Student: What is the target?

Tutor: It is an AMIN-like domain-containing protein from Nocardioides, possibly just one domain of it. The site is a patch of strands and neighbouring loops. Every structure and outcome here comes from computational prediction, not measurement.

Student: The target sequence is: MRPQQGRGSGEPVVLTDVRVTRHRNDDRIVLEFSGTGTPGWNVEYVDEALLEGSGETVDLEGTSTLQVSASNTTWPASDYYSGPTRLCGTDAIPAVHVAGTFEGYTQVLAGLDGVRPFRVHSLTRPARLVIDIGD

The starting design, a 91-residue minibinder, is: GLPPFSDAQIRRLAREMTRLQWAQRYRELEQEYLASDPGSPEALAEYQRKLQQKRQYEEIQFQRAARYFHTPRGQADLHLHADYLERAAAQ

Predicted starting complex, target first:
Amino acid sequence: MRPQQGRGSGEPVVLTDVRVTRHRNDDRIVLEFSGTGTPGWNVEYVDEALLEGSGETVDLEGTSTLQVSASNTTWPASDYYSGPTRLCGTDAIPAVHVAGTFEGYTQVLAGLDGVRPFRVHSLTRPARLVIDIGD
Amino acid sequence: GLPPFSDAQIRRLAREMTRLQWAQRYRELEQEYLASDPGSPEALAEYQRKLQQKRQYEEIQFQRAARYFHTPRGQADLHLHADYLERAAAQ
Repeated sequence: MRPQQGRGSGEPVVLTDVRVTRHRNDDRIVLEFSGTGTPGWNVEYVDEALLEGSGETVDLEGTSTLQVSASNTTWPASDYYSGPTRLCGTDAIPAVHVAGTFEGYTQVLAGLDGVRPFRVHSLTRPARLVIDIGD
Repeated sequence: GLPPFSDAQIRRLAREMTRLQWAQRYRELEQEYLASDPGSPEALAEYQRKLQQKRQYEEIQFQRAARYFHTPRGQADLHLHADYLERAAAQ
């Protein structure tokens, strides 16, 4: 599974929500943003759940780690993500760690049950990054 | 154009930004301790060890933030947030 990348544009956006859900044939991670621009992204499997900024490794459930890195983002803002750092997920995605925004990048780490195919696409109004994880 | 921030301003604002970002992580560590066997010597020692470790990682992140704010991109980003960070520091 190769890294997938996309470009952002316009004014930096602010992370407001992260959701993990089971859909019909996929499990889905959504990063939602406020602002008028669009985030960029780099989504790839990594060997360690390593936090940007500090270099701290975290203990994340699963046998593989998928890193979601959104670019063209900024912090602080009043509507910035106020949810928990660790989200409970699905059978395929036992946990998601919301590391947050640092140096214009917003990091989310997903612990997965095995290495799985994934697809990334973006939506607007509001800006969202959608990561679909297959079986 | 906007005037560049001085080194002293950058370090102060980077410290405040990092402190705000880490507040949640410290709250979660405390909640972990409270959900264990709080007051036991073992639980307290583990909490204090983890707390010291978090403070070391926070310092690393602060130094990186300060370096970032010296770059052109970092200066632009800091100008977006300086008023917010100054108000937060005064609180």

How do they meet?

Tutor: Three binder helices face the target's loops around S54, W75 and T85, and its strand running through A99 to F102. Each round makes swaps in the parent sequence, the best design so far, and is compared with it.

Student: What do M17Y and H81V do?

Tutor: The binder's M17, in helix 1, rests on the target's W75. Its H81, in helix 3, packs and hydrogen-bonds along the target's T74, W75 and P76. The pair is predicted to be deleterious. Tyrosine still meets W75, but valine retains only P76. Losing the histidine's hydrogen bonds is a plausible cause, though both swaps could contribute.

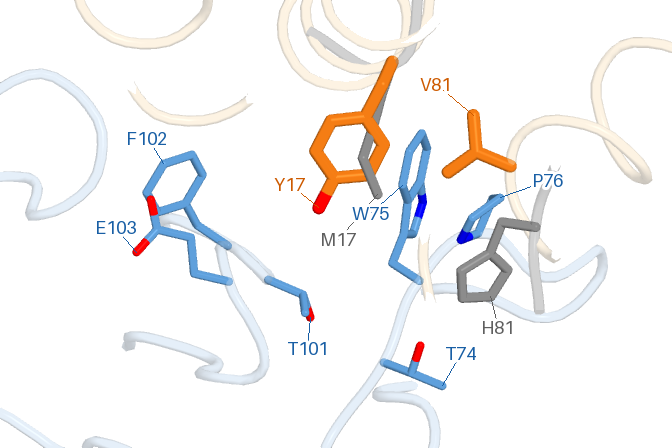
H81V and M17Y near the target's T74, W75 and P76, with old side chains gray, new ones orange and target residues blue. Each close-up shows one of several predicted models, with close polar atoms joined by dashes; only those that persist from model to model count as bonds in the text.

Student: And A65E with D77E?

Tutor: The binder's A65, in helix 2, grazes the target's F102, and D77, in helix 3, hydrogen-bonds to the target's T74. Together the swaps are predicted to be beneficial, and both enter the parent sequence. E65 packs on F102 and bonds to the backbone of the target's E103, despite their like charges. E77 keeps the T74 bond and adds packing. Longer reach may help at either position.

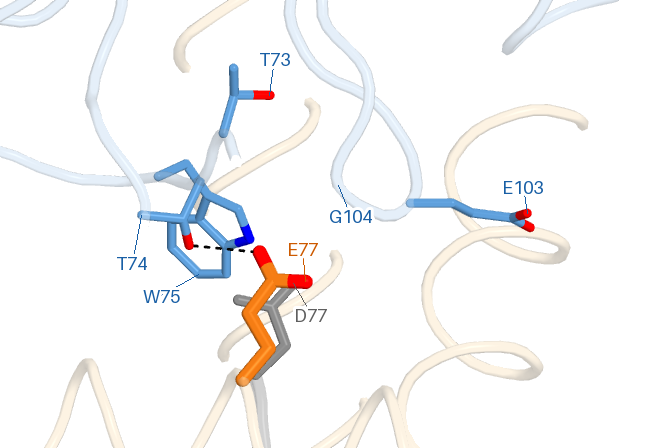
D77E beside the target's T74, W75 and E103.

Student: What about R64H and L80A?

Tutor: R64, in helix 2, bonds to the backbone of the target's E52 and G53 and lies against its F102. The binder's L80 touches the target's P12. This combination is predicted to be deleterious. Histidine keeps G53 and F102 but misses E52, while alanine loses P12. Either shortened side chain could be responsible.

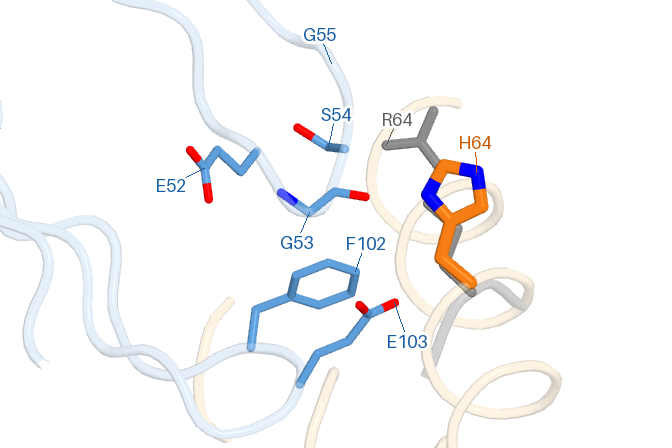
R64H with the target's E52, G53 and F102.

Student: Suppose M17V accompanies H81V?

Tutor: In the parent sequence, M17 touches the target's W75, and H81 bonds to its T74 and W75. The result is predicted to be deleterious. Both valines pack on W75, and V81 also on P76, but valine's side chain cannot hydrogen-bond. That again casts suspicion on H81V without isolating it.

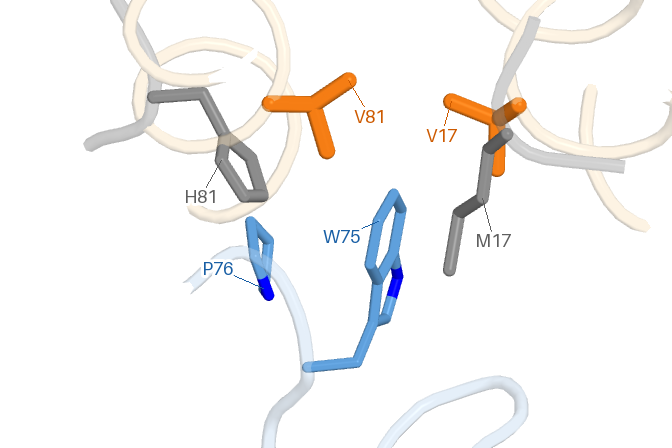
H81V and M17V near the target's W75 and P76, with the old binder laid onto the new pose.

Student: How does Y84F fare?

Tutor: The binder's Y84, in helix 3, leans on the target's A77. Removing its hydroxyl is predicted to be neutral, so the parent sequence stays. Phenylalanine packs on the adjacent P76, suggesting that the ring is enough here.

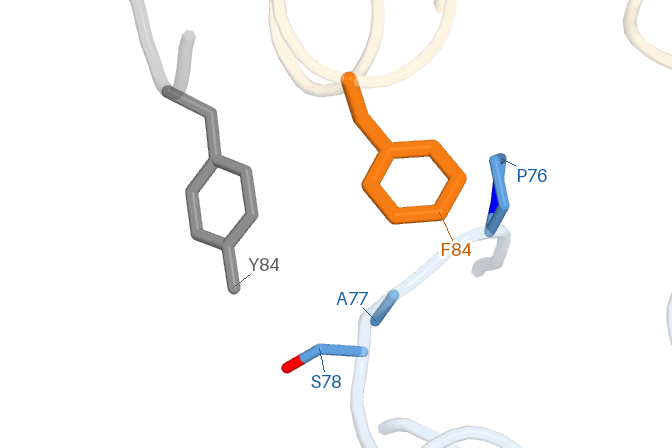
Y84F by the target's P76, A77 and S78, with the old binder laid onto the new pose.

Student: And A88L?

Tutor: A88, near the end of helix 3, has no stable contact with the target. The swap is predicted to be neutral and is not kept. Leucine finds no lasting partner either, so its extra bulk apparently adds nothing.

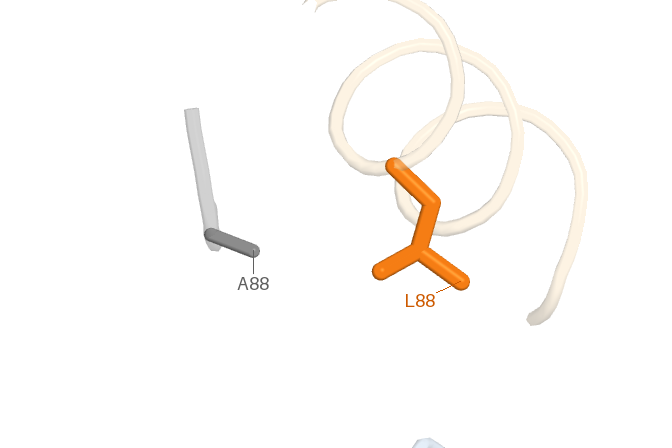
A88L, with the old binder laid onto the new pose and no target residue close enough to draw.

Student: What happens with Q21L and H81V?

Tutor: Q21, in helix 1, hydrogen-bonds to the backbone of the target's T101, while H81 holds the target's T74 to P76. These swaps are predicted to be deleterious. Leucine trades its position's bond for packing on the target's W75 and Y80, and valine touches only P76. Every pairing with H81V has fallen behind, so leucine itself may not be at fault.

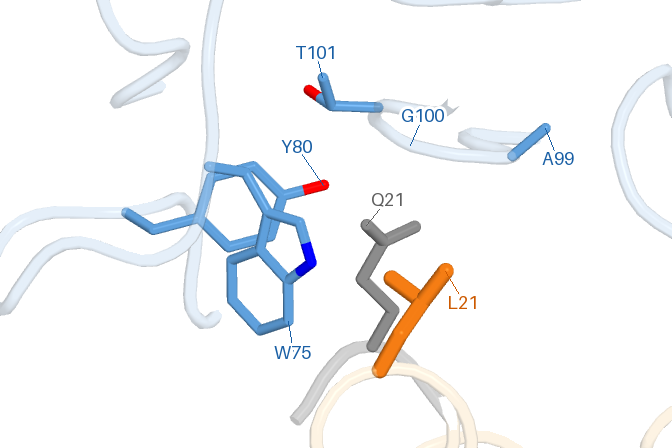
Q21L among the target's W75, Y80 and T101.

Student: What about R64K alone?

Tutor: The arginine bonds to the target's E52 and G53 backbone and packs on its F102. Lysine is predicted to be neutral, and arginine stays. All those contacts survive, which suggests that either long, positive hydrogen-bond donor suits this loop.

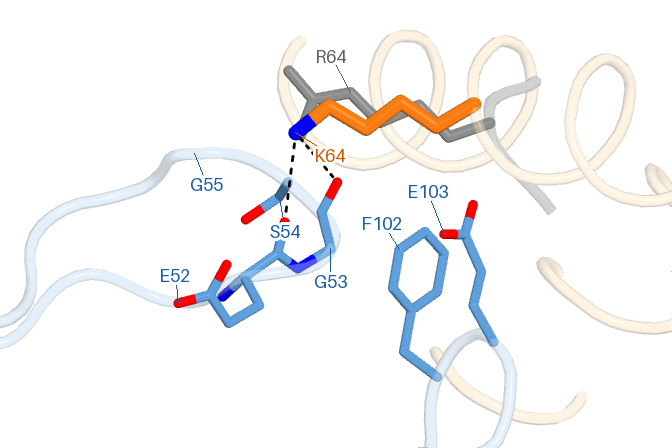
R64K with the target's E52, G53 and F102.

Student: And L13Q with Q21N?

Tutor: L13, in helix 1, makes no regular target contact, and Q21 has its bond to the target's T101. This round is predicted to be neutral, leaving the parent sequence unchanged. Q13 also stays clear, while N21 bonds to the target's Y80 and A99 backbone. These gains may offset losses elsewhere, including the binder's K54 salt bridge to the target's E56 and H81's hold on T74.

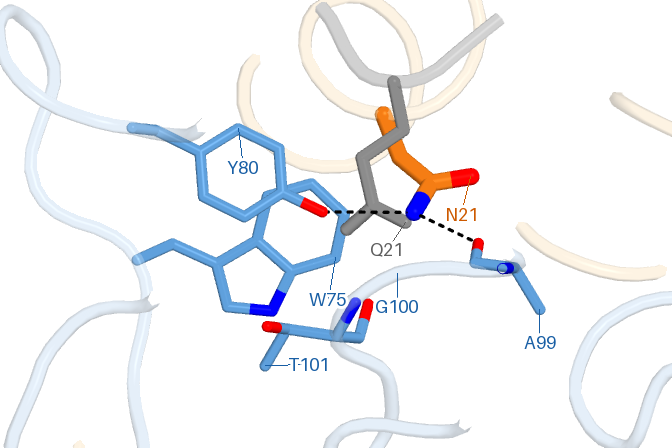
Q21N among the target's Y80, A99 and T101.

Student: What do E28I and K54G do?

Tutor: E28, in helix 1, packs on the target's T85 and bonds to both its side chain and backbone. K54, in helix 2, forms that salt bridge with E56. Replacing both is predicted to be strongly deleterious. Neither new residue keeps a steady contact, and the binder's R25 leaves the target's A99 backbone for E56. The previous round tolerated losing K54's bridge, so I suspect the lost T85 bonds, although glycine could also destabilize the helix.

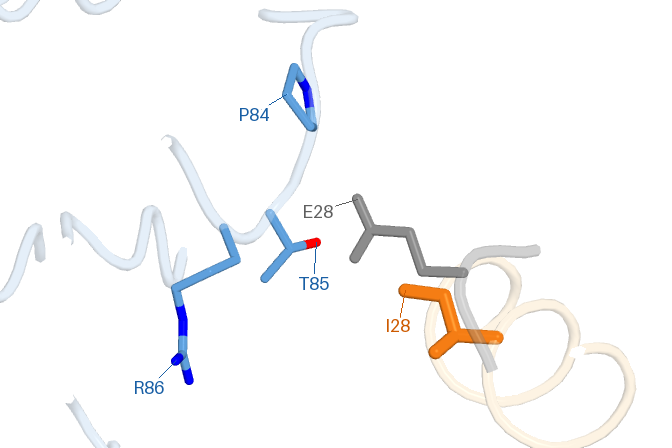
E28I beside the target's P84, T85 and R86.

Student: How about Q21M?

Tutor: Q21 still bonds to the target's T101 backbone. Methionine is predicted to be beneficial and joins the parent sequence. It nestles against the target's P76, Y80, G100 and T101, and the binder's L85 gains contact with W75. A long, flexible, nonpolar side chain probably fills this space better than glutamine does.

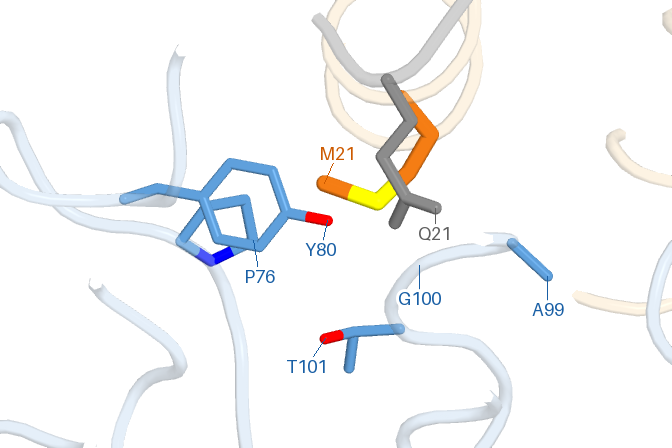
Q21M among the target's P76, Y80, G100 and T101.

Student: And Y68F with E77K?

Tutor: Y68, in helix 2, lies against the target's E103. The binder's E77 packs on the target's T74 and bonds to T74 and the W75 backbone. The two swaps are predicted to be beneficial, and both are carried forward. F68 keeps its packing, while K77 only brushes E103. Elsewhere, the binder's E65 gains packing and a bond with W75, and its R73 bonds to the target's Y105, though some contacts, including K54's bridge, disappear. Removing a negative charge near E65 and E103 may help, but neither swap is isolated.

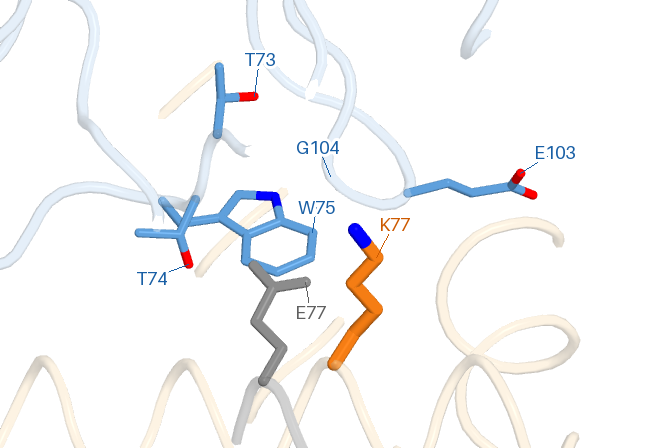
E77K near the target's T74, W75 and E103.

Student: What about M21A and K77S?

Tutor: M21 sits among the target's P76, Y80, G100 and T101, and K77 skims its E103. Shortening both is predicted to be deleterious. Alanine scarcely reaches its neighbours, serine packs on the target's W75, and R73's bond to Y105 goes. The emptied space at binder position 21 is a likely cost, though serine may share the blame.

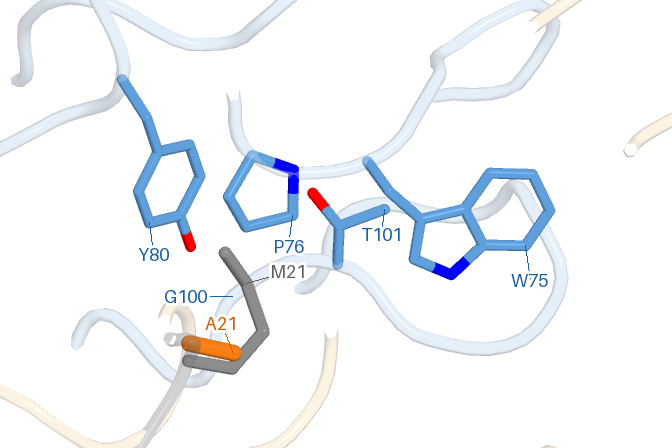
M21A among the target's P76, Y80, G100 and T101.

Student: And F68L with K77M?

Tutor: F68 packs on the target's E103, which K77 touches lightly. The change is predicted to be strongly deleterious. Leucine still meets E103, methionine packs on the target's W75, and K54's bridge returns, while R73 again loses Y105. The aromatic ring or the positive charge may matter, but these contacts don't explain so large a drop.

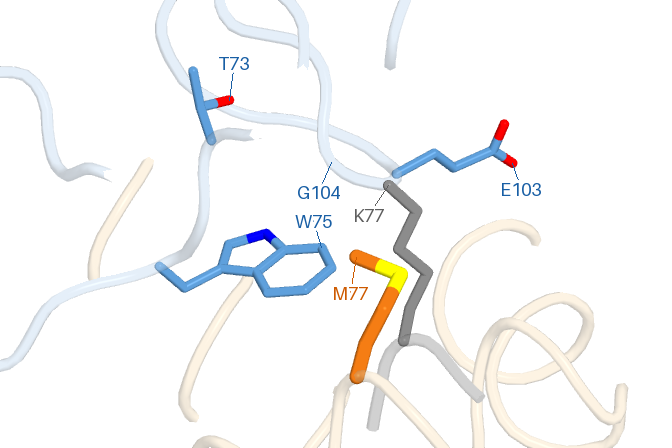
K77M near the target's W75 and E103.

Student: What happens with R64A and E65V?

Tutor: Both binder residues pack on the target's F102. R64 also bonds to the target's E52 and G53, and E65 to its W75 and E103. This pair is predicted to be strongly deleterious. No reliable binding pose emerges, so new contacts cannot be described. Stripping hydrogen bonds from both sides of F102 plausibly unsettles the interface.

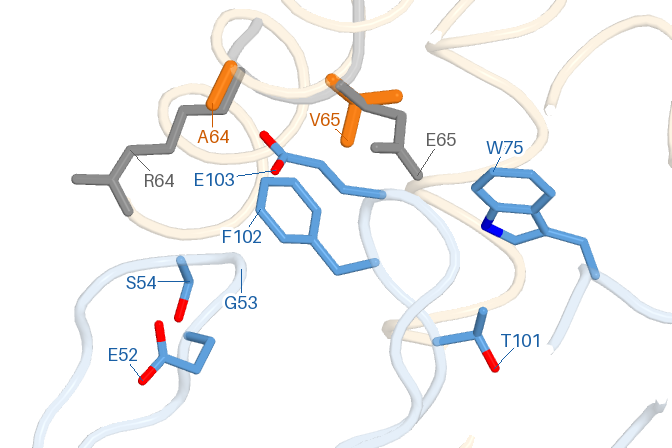
R64A and E65V near the target's E52, G53, W75, F102 and E103, with the variant laid onto the earlier design's pose.

Student: And Q61N?

Tutor: Q61, in helix 2, packs against the target's G53, S54 and F102. Asparagine is predicted to be strongly deleterious, and the model cannot place this binder with confidence. The amide remains, just one carbon closer to the backbone, so glutamine's reach probably matters for spanning the loop and strand.

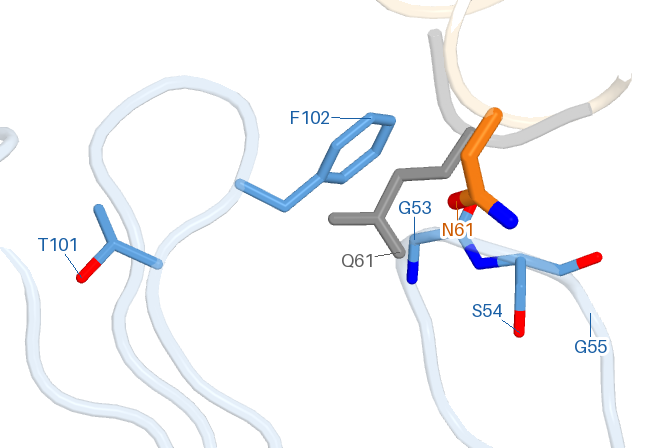
Q61N near the target's G53, S54 and F102, with the variant laid onto the earlier design's pose.

Student: Which design comes out best overall?

Tutor: The one carrying Q21M, A65E, Y68F and D77K, the last by way of glutamate. It is predicted to be far better than the start, with a confidently modelled interface. Its sequence is: GLPPFSDAQIRRLAREMTRLMWAQRYRELEQEYLASDPGSPEALAEYQRKLQQKRQYEEIQFQREARFFHTPRGQAKLHLHADYLERAAAQ

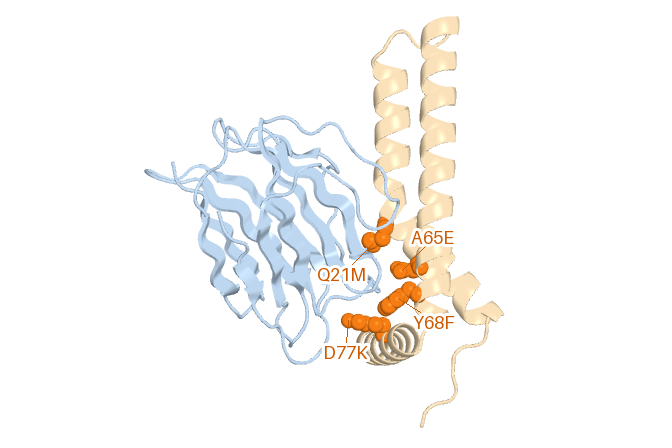
The final complex, with the target pale blue, the binder pale orange and side chains that differ from the start as orange spheres.

Student: So what does this target want from a binder?

Tutor: The predictions favor long side chains around the target's F102 and the loop containing G53: glutamine at binder position 61, arginine or lysine at 64, and glutamate at 65. They also favor methionine at 21, filling the space beside the target's P76 and Y80. These preferences are clearest at 21, 61 and 64, where single swaps support them.

Paired swaps suggest keeping the binder's E28 for hydrogen bonds to the target's T85, H81 for the target's T74 and W75, and F68 with K77 near the target's E103. Binder position 84 accepts tyrosine or phenylalanine, and leucine at 88 brings no predicted gain. The predictions argue against shortening 61 or 21 to the point of losing their packing, and against replacing the hydrogen-bonding side chains at 28, 64, 65 and 81 with nonpolar ones.